Engineering a nanobody against an ASCH domain-containing protein from Xanthocytophaga

Target sequence: MILTFSKPEFIDKITQGSKIHTIRQDFSNRWKPGRKIDFWLGNPRHTTSHPYAFNQAVCHGTEYIAITRSSEHKVGYVVTVSQDGTTWKLLTPAQTRQLAHNDGLTTEEFYCWFLTDSENFFGKIIHWTQHRYSN

Starting nanobody, numbered sequentially along the chain: QVQLVESGGGLVQAGGSLRLSCTASGRDRNFYFMAWFRQAPGKEREFLATVFLGYNSPYYMDSVKGRFTISRDKGKNTVYLQMDSLKPEDTAVYYCTAPVDDEDFTTYWGQGTQVTVSS

Here is the predicted structure of the unmutated complex.
Amino acid sequence: MILTFSKPEFIDKITQGSKIHTIRQDFSNRWKPGRKIDFWLGNPRHTTSHPYAFNQAVCHGTEYIAITRSSEHKVGYVVTVSQDGTTWKLLTPAQTRQLAHNDGLTTEEFYCWFLTDSENFFGKIIHWTQHRYSN
Amino acid sequence: QVQLVESGGGLVQAGGSLRLSCTASGRDRNFYFMAWFRQAPGKEREFLATVFLGYNSPYYMDSVKGRFTISRDKGKNTVYLQMDSLKPEDTAVYYCTAPVDDEDFTTYWGQGTQVTVSS
């Protein structure tokens, strides 16, 4: 299955292992352990952008993630995670910074990426390592 | 403590509709979102939909998107699941759930309401 990225800097971060997951909605529930990942810069269906594949991995599973704006927190948002949606864990500020870094973003970039056009985001963390947040 | 109470289940023919309600109560508690799950006999719980209470921002799994609508009554801390075009495979116990902003971030569950869809 294809994961598309728009940020060229993710090529090096994925290849070097500093970006170890991505966050997508996955409402069709397509990402499962053992699923092959083809990493692309640009959309392969939009050939005028000159899209290309740059790496491969295997999905190790997913976690649910809910991201919400919050004026009560210095970073301006809160993150909750769940293995299967049955129990949820609120991440500390330190854990939130680590999650953003593992997604290849600063905490400020993470806010802008998920919350600029919406007050919240709900989706899945798609893992290609064994790292987990909901433990 | 927090209490969640589901209602509105019942028996309906295929193609029919039901509206489920979930009322949350609990003093000095904040909810980030409320969600609906279902569990059919012999199956694991299935996540269906969630809504963020501060912003009325619904999210749906594709298995129910376009047939089910989650909504809330801001004044009553109540969440609804409108279920349309019901199918026999929708037969299950439907649960509402909410994580509470407390020291442990405890997830509360209702007792469930039975939905039975006959062909």
């Amino acid at each position: 299955m294809i994961l598309t990225f728009s940020k060229p800097e993710f090529i090096d971060k994925i290849t070097q292992g500093s970006k170890i997951h991505t966050i997508r909605q996955d409402f069709s529930n397509r990402w499962k352990p053992g699923r092959k990942i083809d990493f692309w810069l640009g959309n392969p269906r939009h050939t005028t952008s000159h899209p290309y594949a740059f790496n491969q991995a295997v999905c190790h599973g997913t976690e649910y993630i809910a991201i919400t704006r919050s004026s009560e927190h210095k970073v301006g948002y809160v993150v909750t995670v769940s293995q299967d949606g049955t129990t949820w864990k609120l991440l500390t500020p330190a854990q939130t910074r680590q999650l953003a870094h593992n997604d290849g973003l600063t905490t400020e970039e993470f806010y802008c990426w998920f919350l600029t056009d919406s007050e919240n985001f709900f989706g899945k963390i798609i893992h290609w390592t064994q790292h987990r947040y909901s433990n | 403590q927090v209490q969640l109470v589901e209602s509105g289940g019942g028996l309906v023919q295929a193609g029919g509709s039901l509206r489920l309600s979930c009322t949350a109560s609990g003093r000095d508690r904040n909810f980030y979102f409320m969600a609906w799950f279902r569990q059919a006999p012999g199956k694991e719980r299935e996540f269906l939909a969630t809504v963020f209470l501060g912003y009325n921002s619904p999210y749906y799994m594709d298995s129910v998107k376009g047939r089910f609508t989650i909504s809330r009554d801001k004044g009553k801390n109540t969440v609804y699941l409108q279920m349309d075009s019901l199918k026999p495979e929708d037969t299950a116990v439907y649960y509402c759930t909410a994580p509470v902003d407390d020291e442990d971030f405890t997830t509360y569950w209702g007792q469930g309401t039975q939905v039975t869809v006959s062909s």

Every structure and outcome here is a computed prediction, not an experimental measurement.

1. The first candidate changed the binder's phenylalanine 33 to tyrosine, tyrosine 55 to arginine and phenylalanine 105 to tyrosine. Predicted affinity decreased. In the parent sequence, Phe33 (CDR1) packed against target Ala66 and Trp88, Tyr55 (CDR2) against target Thr68 and Glu119, and Phe105 (CDR3) against target Thr80, Trp88, Lys89 and Leu90. The swaps made these sites more polar, which may have disturbed packing, but no reliable complex emerged to show how.

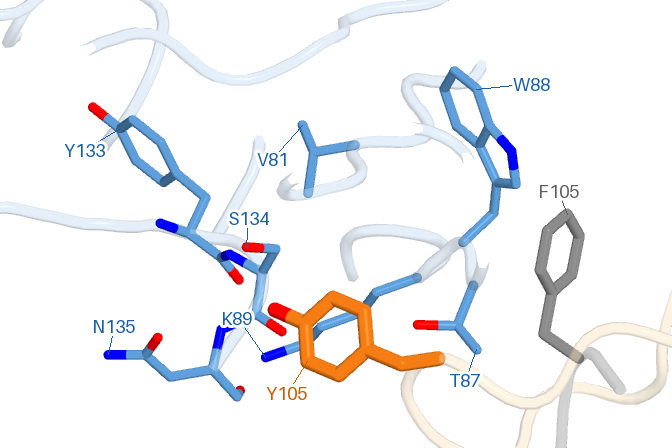
Phenylalanine 105 to tyrosine, overlaid on the parent's pose near target Thr87, Trp88 and Lys89, with the old side chain gray, the new one orange and target residues blue. These views use one predicted model apiece and draw its polar contacts as dashes; the discussion ignores those that don't recur across predictions.

2. Swapping phenylalanine 52 to tyrosine, tyrosine 59 to phenylalanine and phenylalanine 105 to proline lowered predicted affinity. In CDR2, Phe52 had rested on target Ala66, Asn120 and Phe122. Tyr59 had packed against target Phe27, Phe121 and Phe122 while hydrogen-bonding to Asn120, including its backbone. Phenylalanine lacks the hydroxyl for such bonding, a possible cost, although the candidate's placement was too uncertain to tell.

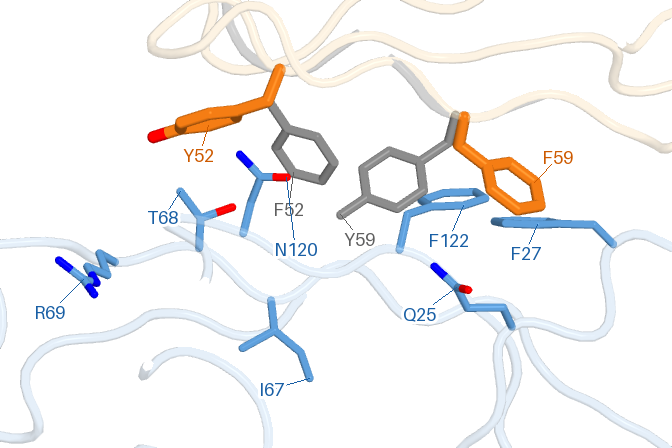
Tyrosine 59 to phenylalanine and phenylalanine 52 to tyrosine, overlaid on the parent's pose near target Phe27, Asn120 and Phe122.

3. With tyrosine 55 to proline, tyrosine 59 to tryptophan and phenylalanine 105 to valine, the candidate was predicted to bind worse. It found no dependable pose. Tryptophan is aromatic but bulkier than tyrosine, and may not have combined packing on the target's phenylalanines with bonding to its Asn120. Proline also removed the ring that had met target Thr68 and Glu119.

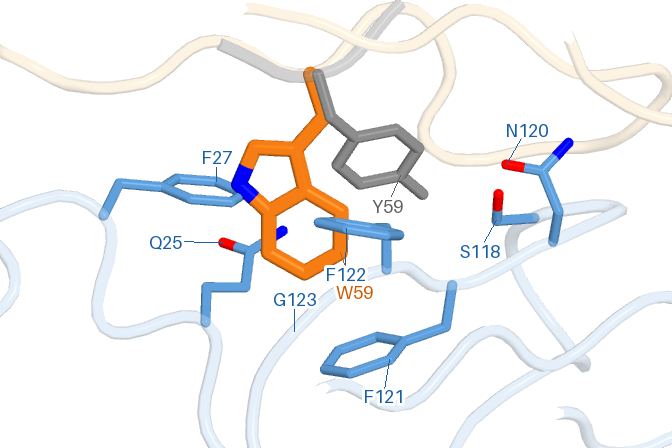
Tyrosine 59 to tryptophan, overlaid on the parent's pose near target Phe27, Asn120, Phe121 and Phe122.

4. Serine 57 to leucine and threonine 107 to leucine together gave lower predicted affinity. Ser57 in CDR2 had hydrogen-bonded to target Asn120, and Thr107 in CDR3 to the backbone of target Trp88. Leucine's larger, nonpolar side chain cannot form hydrogen bonds, so either swap could explain why the complex was no longer modelled with confidence.

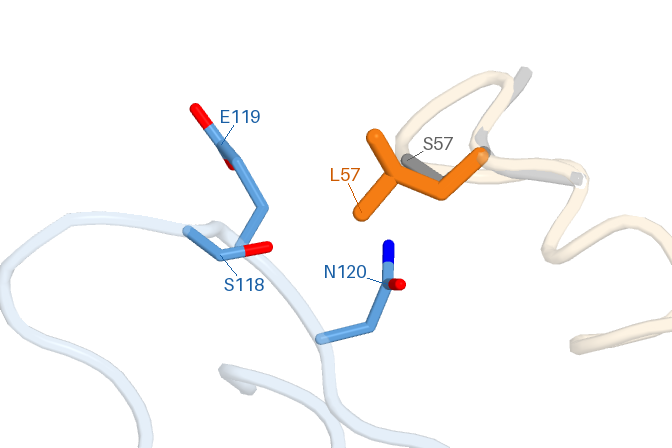
Serine 57 to leucine, overlaid on the parent's pose near target Ser118, Glu119 and Asn120.

5. The next candidate combined phenylalanine 33 to leucine, aspartate 101 to glycine and phenylalanine 105 to isoleucine. Its predicted affinity was lower. Asp101 in CDR3 had sat near the like charge of target Glu72, and glycine removed that potential repulsion. Any benefit may have been outweighed by a looser loop or by poorer packing where Phe33 had met target Ala66 and Trp88. The binding mode remained unresolved.

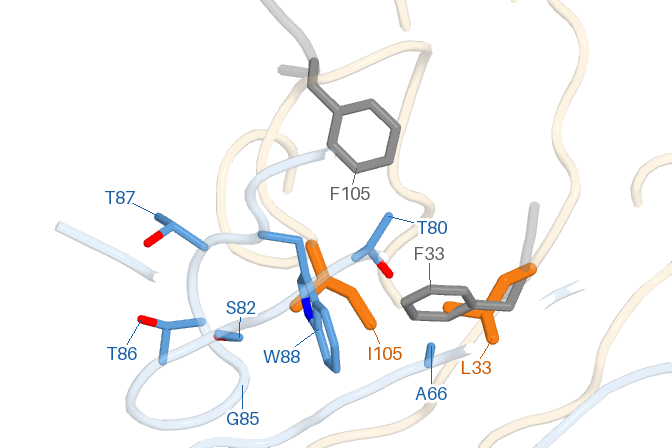
Phenylalanine 105 to isoleucine and phenylalanine 33 to leucine, overlaid on the parent's pose near target Ala66, Thr80 and Trp88.

6. After tyrosine 32 to lysine, serine 57 to histidine and tyrosine 59 to phenylalanine, predicted affinity again decreased. Tyr32 in CDR1 had lain against target Val78, a nonpolar partner for which charged lysine seemed a poor match. The other swaps altered the binder's hydrogen-bonding groups facing target Asn120. Without a trustworthy pose, these effects could not be separated.

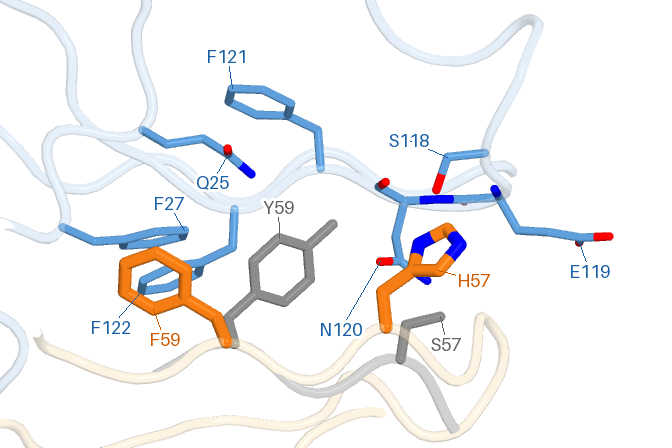
Tyrosine 59 to phenylalanine and serine 57 to histidine, overlaid on the parent's pose near target Phe27, Asn120 and Phe122.

7. A candidate carrying phenylalanine 52 to tyrosine, serine 57 to asparagine and tyrosine 59 to proline was predicted to bind worse. All these CDR2 positions had contacted target Asn120. Asparagine can hydrogen-bond but reaches farther than serine, while proline offers neither Tyr59's aromatic ring nor its hydroxyl. Disruption of this cluster was a plausible reason that no convincing complex formed in the prediction.

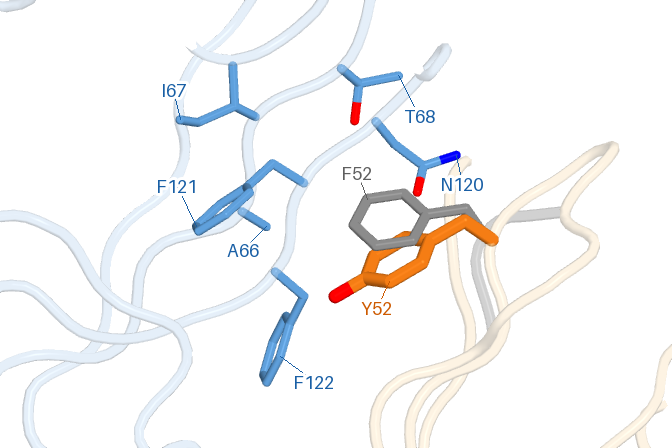
Phenylalanine 52 to tyrosine, overlaid on the parent's pose near target Ala66, Asn120 and Phe122.

8. Changing tyrosine 32 to leucine, tyrosine 59 to serine and phenylalanine 105 to leucine decreased predicted affinity. The candidate could not be placed reliably. Serine kept a hydroxyl at position 59, but was probably too short to replace tyrosine against target Phe27, Phe121 and Phe122. Leucine at 32 remained hydrophobic but lacked the flat ring that had met target Val78.

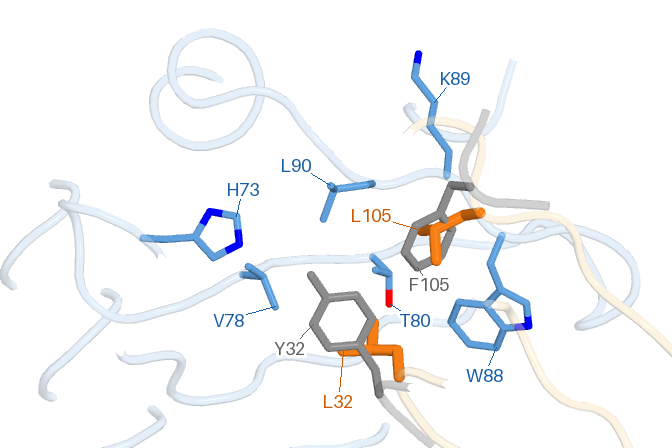
Phenylalanine 105 to leucine and tyrosine 32 to leucine, near target Val78, Thr80, Trp88 and Leu90.

9. Proline 99 to leucine, phenylalanine 105 to alanine and threonine 107 to serine, all in CDR3, left predicted affinity lower. Pro99 had only grazed target Trp88, Phe105 had packed against it, and Thr107 had bonded to its backbone. Serine retained the hydroxyl but lost a methyl group that may help orient it. The pose was uncertain, and no single swap could be blamed. The starting nanobody remained the parent sequence.

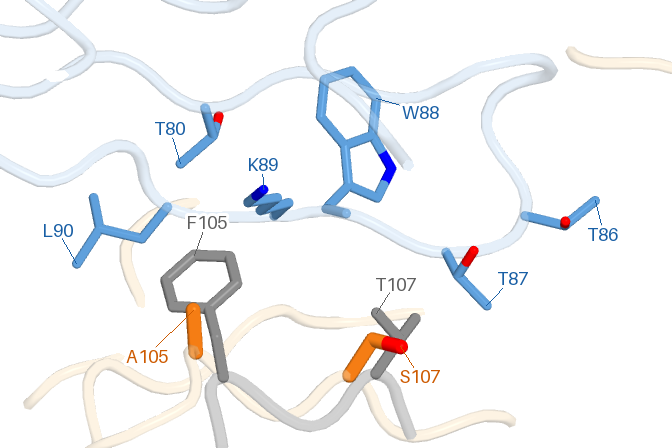
Phenylalanine 105 to alanine and threonine 107 to serine, overlaid on the parent's pose near target Thr87, Trp88 and Leu90.

10. With phenylalanine 31 to tyrosine in CDR1 and glutamate 103 to proline in CDR3, predicted affinity increased. Neither position touched the target consistently before or after, so the contacts did not explain the gain. Proline restricts backbone motion and might have steadied CDR3. Both swaps were carried into the new parent sequence.

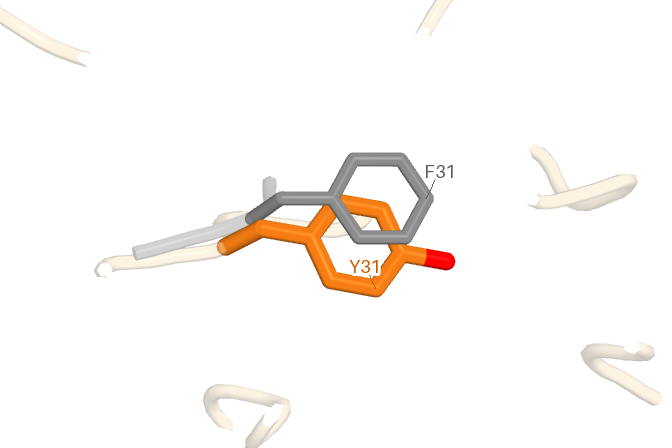
Phenylalanine 31 to tyrosine, with no target residue close enough to be drawn.

11. The swaps glycine 54 to serine, proline 99 to valine and phenylalanine 105 to alanine made predicted affinity much higher. Position 54 in CDR2 had no stable target contact in either form. Valine packed against target Trp88, as proline had in this parent. Phe105 had contacted target Lys89 and Leu90, whereas alanine kept only Leu90. No added contact accounted for the gain, though the smaller residue might have let CDR3 settle better. Alanine 105 had also appeared in candidate 9, so it was no guarantee of improvement. This candidate became the parent sequence.

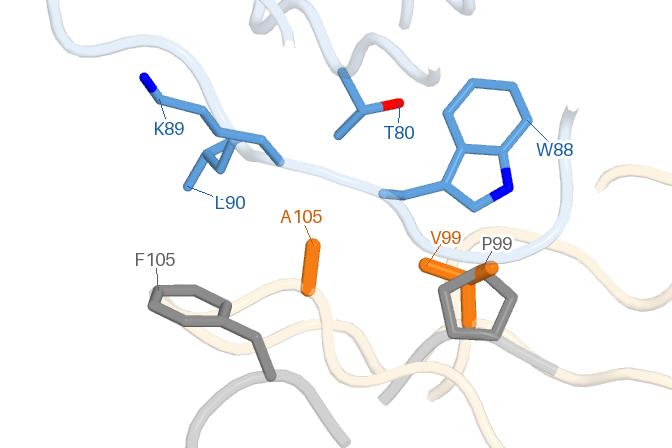
Phenylalanine 105 to alanine and proline 99 to valine, with the old binder overlaid on the new pose near target Trp88, Lys89 and Leu90.

12. Phenylalanine 33 to tyrosine, aspartate 104 to serine and threonine 107 to serine caused predicted affinity to decrease sharply. No credible pose remained. Asp104 in CDR3 had only brushed target Trp88, while Thr107 had packed on target Thr87 and bonded to the Trp88 backbone. Losing threonine's methyl, or adding a hydroxyl where Phe33 met target Ala66 and Trp88, could have spoiled the fit. The parent sequence was retained.

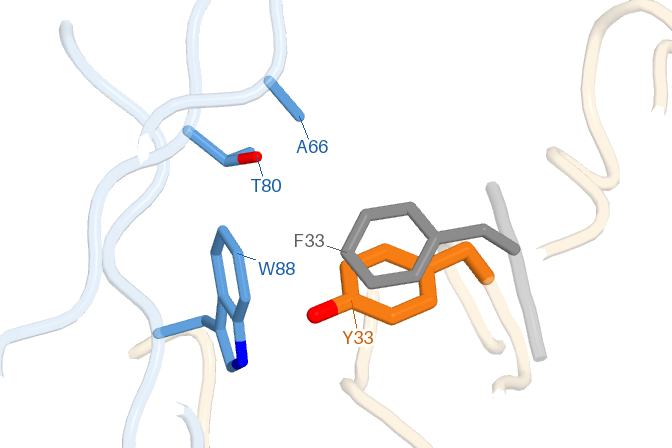
Phenylalanine 33 to tyrosine, near target Ala66, Thr80 and Trp88.

13. A candidate with tyrosine 32 to isoleucine, phenylalanine 33 to isoleucine and tyrosine 55 to phenylalanine was predicted to bind far worse. In the parent, Tyr32 lay against target Val78 and Thr80, Phe33 against target Ala66 and Trp88, and Tyr55 against target Glu119. The new residues were all hydrophobic, yet the pose became unreliable. Branched isoleucines may have been poor substitutes for the flat CDR1 rings, although losing Tyr55's hydroxyl could also have mattered.

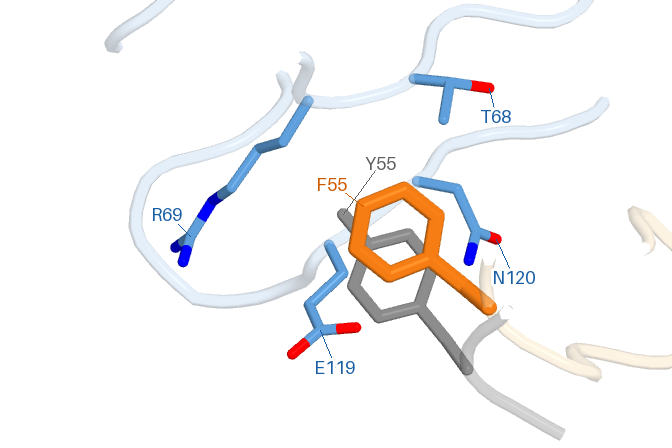
Tyrosine 55 to phenylalanine, near target Thr68, Glu119 and Asn120.

14. Swapping asparagine 56 to glycine, serine 57 to threonine and aspartate 104 to threonine gave higher predicted affinity. Threonine 57 preserved the hydrogen bond to target Asn120, consistent with a preference for a short hydroxyl side chain over the leucine, histidine and asparagine tried earlier. Position 56 still made no lasting target contact, and position 104 still only skimmed target Trp88. The contacts thus left the gain unexplained, though glycine may have eased the CDR2 turn. These swaps joined the parent sequence.

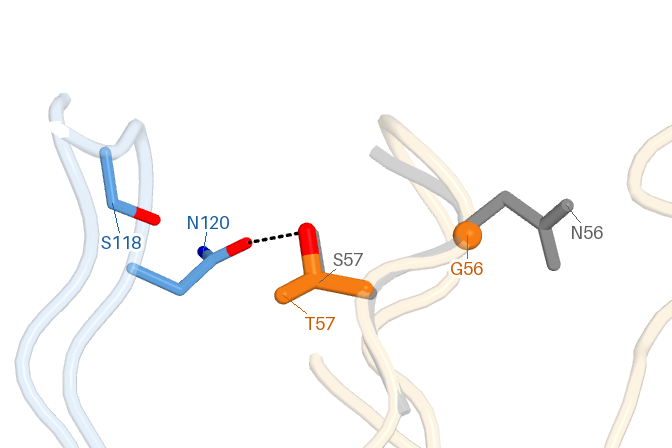
Serine 57 to threonine and asparagine 56 to glycine, near target Ser118 and Asn120.

15. With threonine 50 to phenylalanine and threonine 107 to lysine, predicted affinity was much lower. Thr50 in CDR2 had packed against target Phe122, where a large ring may not have fitted. Long, charged lysine was unlikely to reproduce Thr107's close fit against target Thr87 and the Trp88 backbone. The candidate had no well-defined pose, and neither swap was kept.

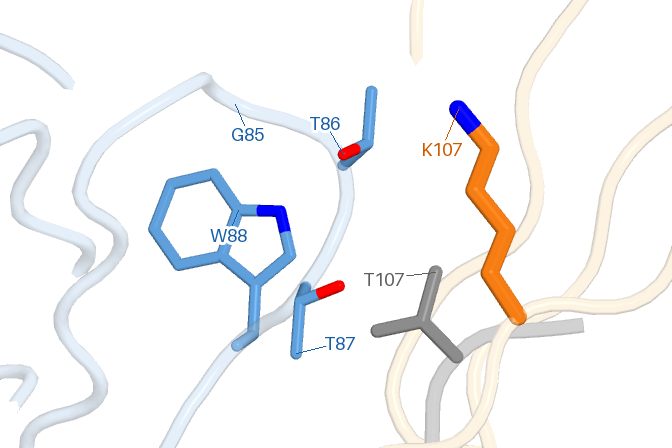
Threonine 107 to lysine, near target Thr86, Thr87 and Trp88.

The best design was candidate 14, which accumulated the swaps of candidates 10, 11 and 14. Its interface was modelled with confidence, and it was predicted to bind far better than the starting nanobody.

Final sequence: QVQLVESGGGLVQAGGSLRLSCTASGRDRNYYFMAWFRQAPGKEREFLATVFLSYGTPYYMDSVKGRFTISRDKGKNTVYLQMDSLKPEDTAVYYCTAVVDDPTATTYWGQGTQVTVSS

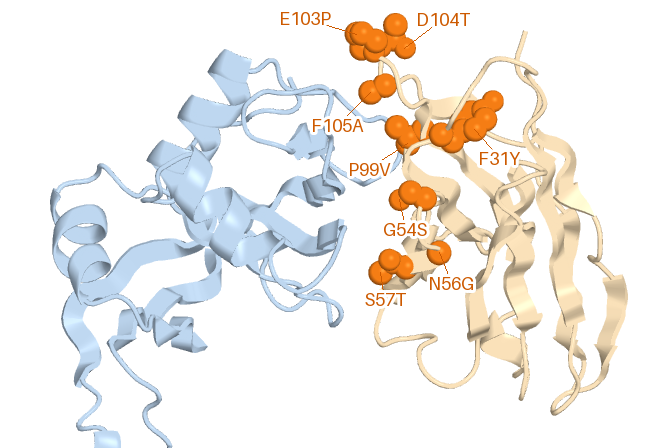
The whole final complex, with the target pale blue, the binder pale orange and side chains that differ from the start as orange spheres.

The predictions favored a binder that covered two neighboring parts of this target. Around target Phe27, Asn120 and Phe122, they favored aromatic Phe52 and Tyr59, with Tyr59 also bonding to the Asn120 backbone, a compact residue at 50 and a short hydroxyl side chain at 57. Tyr55 packed on target Glu119. Binder framework residues contributed too: Phe47 met target Phe122, Met61 met target Phe27, and Asp62 bonded backbone to backbone with that same Phe27.

Around target Trp88, the predictions favored aromatic Tyr32 against target Val78, Thr80 and Leu90, and Phe33 against target Ala66 and Trp88. In CDR3, Val99 packed on target Trp88, small Ala105 reached target Lys89 and Leu90 in the final model, and Thr107 bonded to the Trp88 backbone. Framework Phe37 and Trp109 lay against target Thr86, with Trp109 bonding to its backbone.

The predictions argued against replacing the binder's aromatics at 32, 33, 52, 55 and 59, putting bulky side chains at 50 or 57, or exchanging Thr107, even for serine. Because swaps always came in groups, these preferences were inferences. The gains in predicted affinity came from candidates that preserved the main contacts while varying the loop residues around them.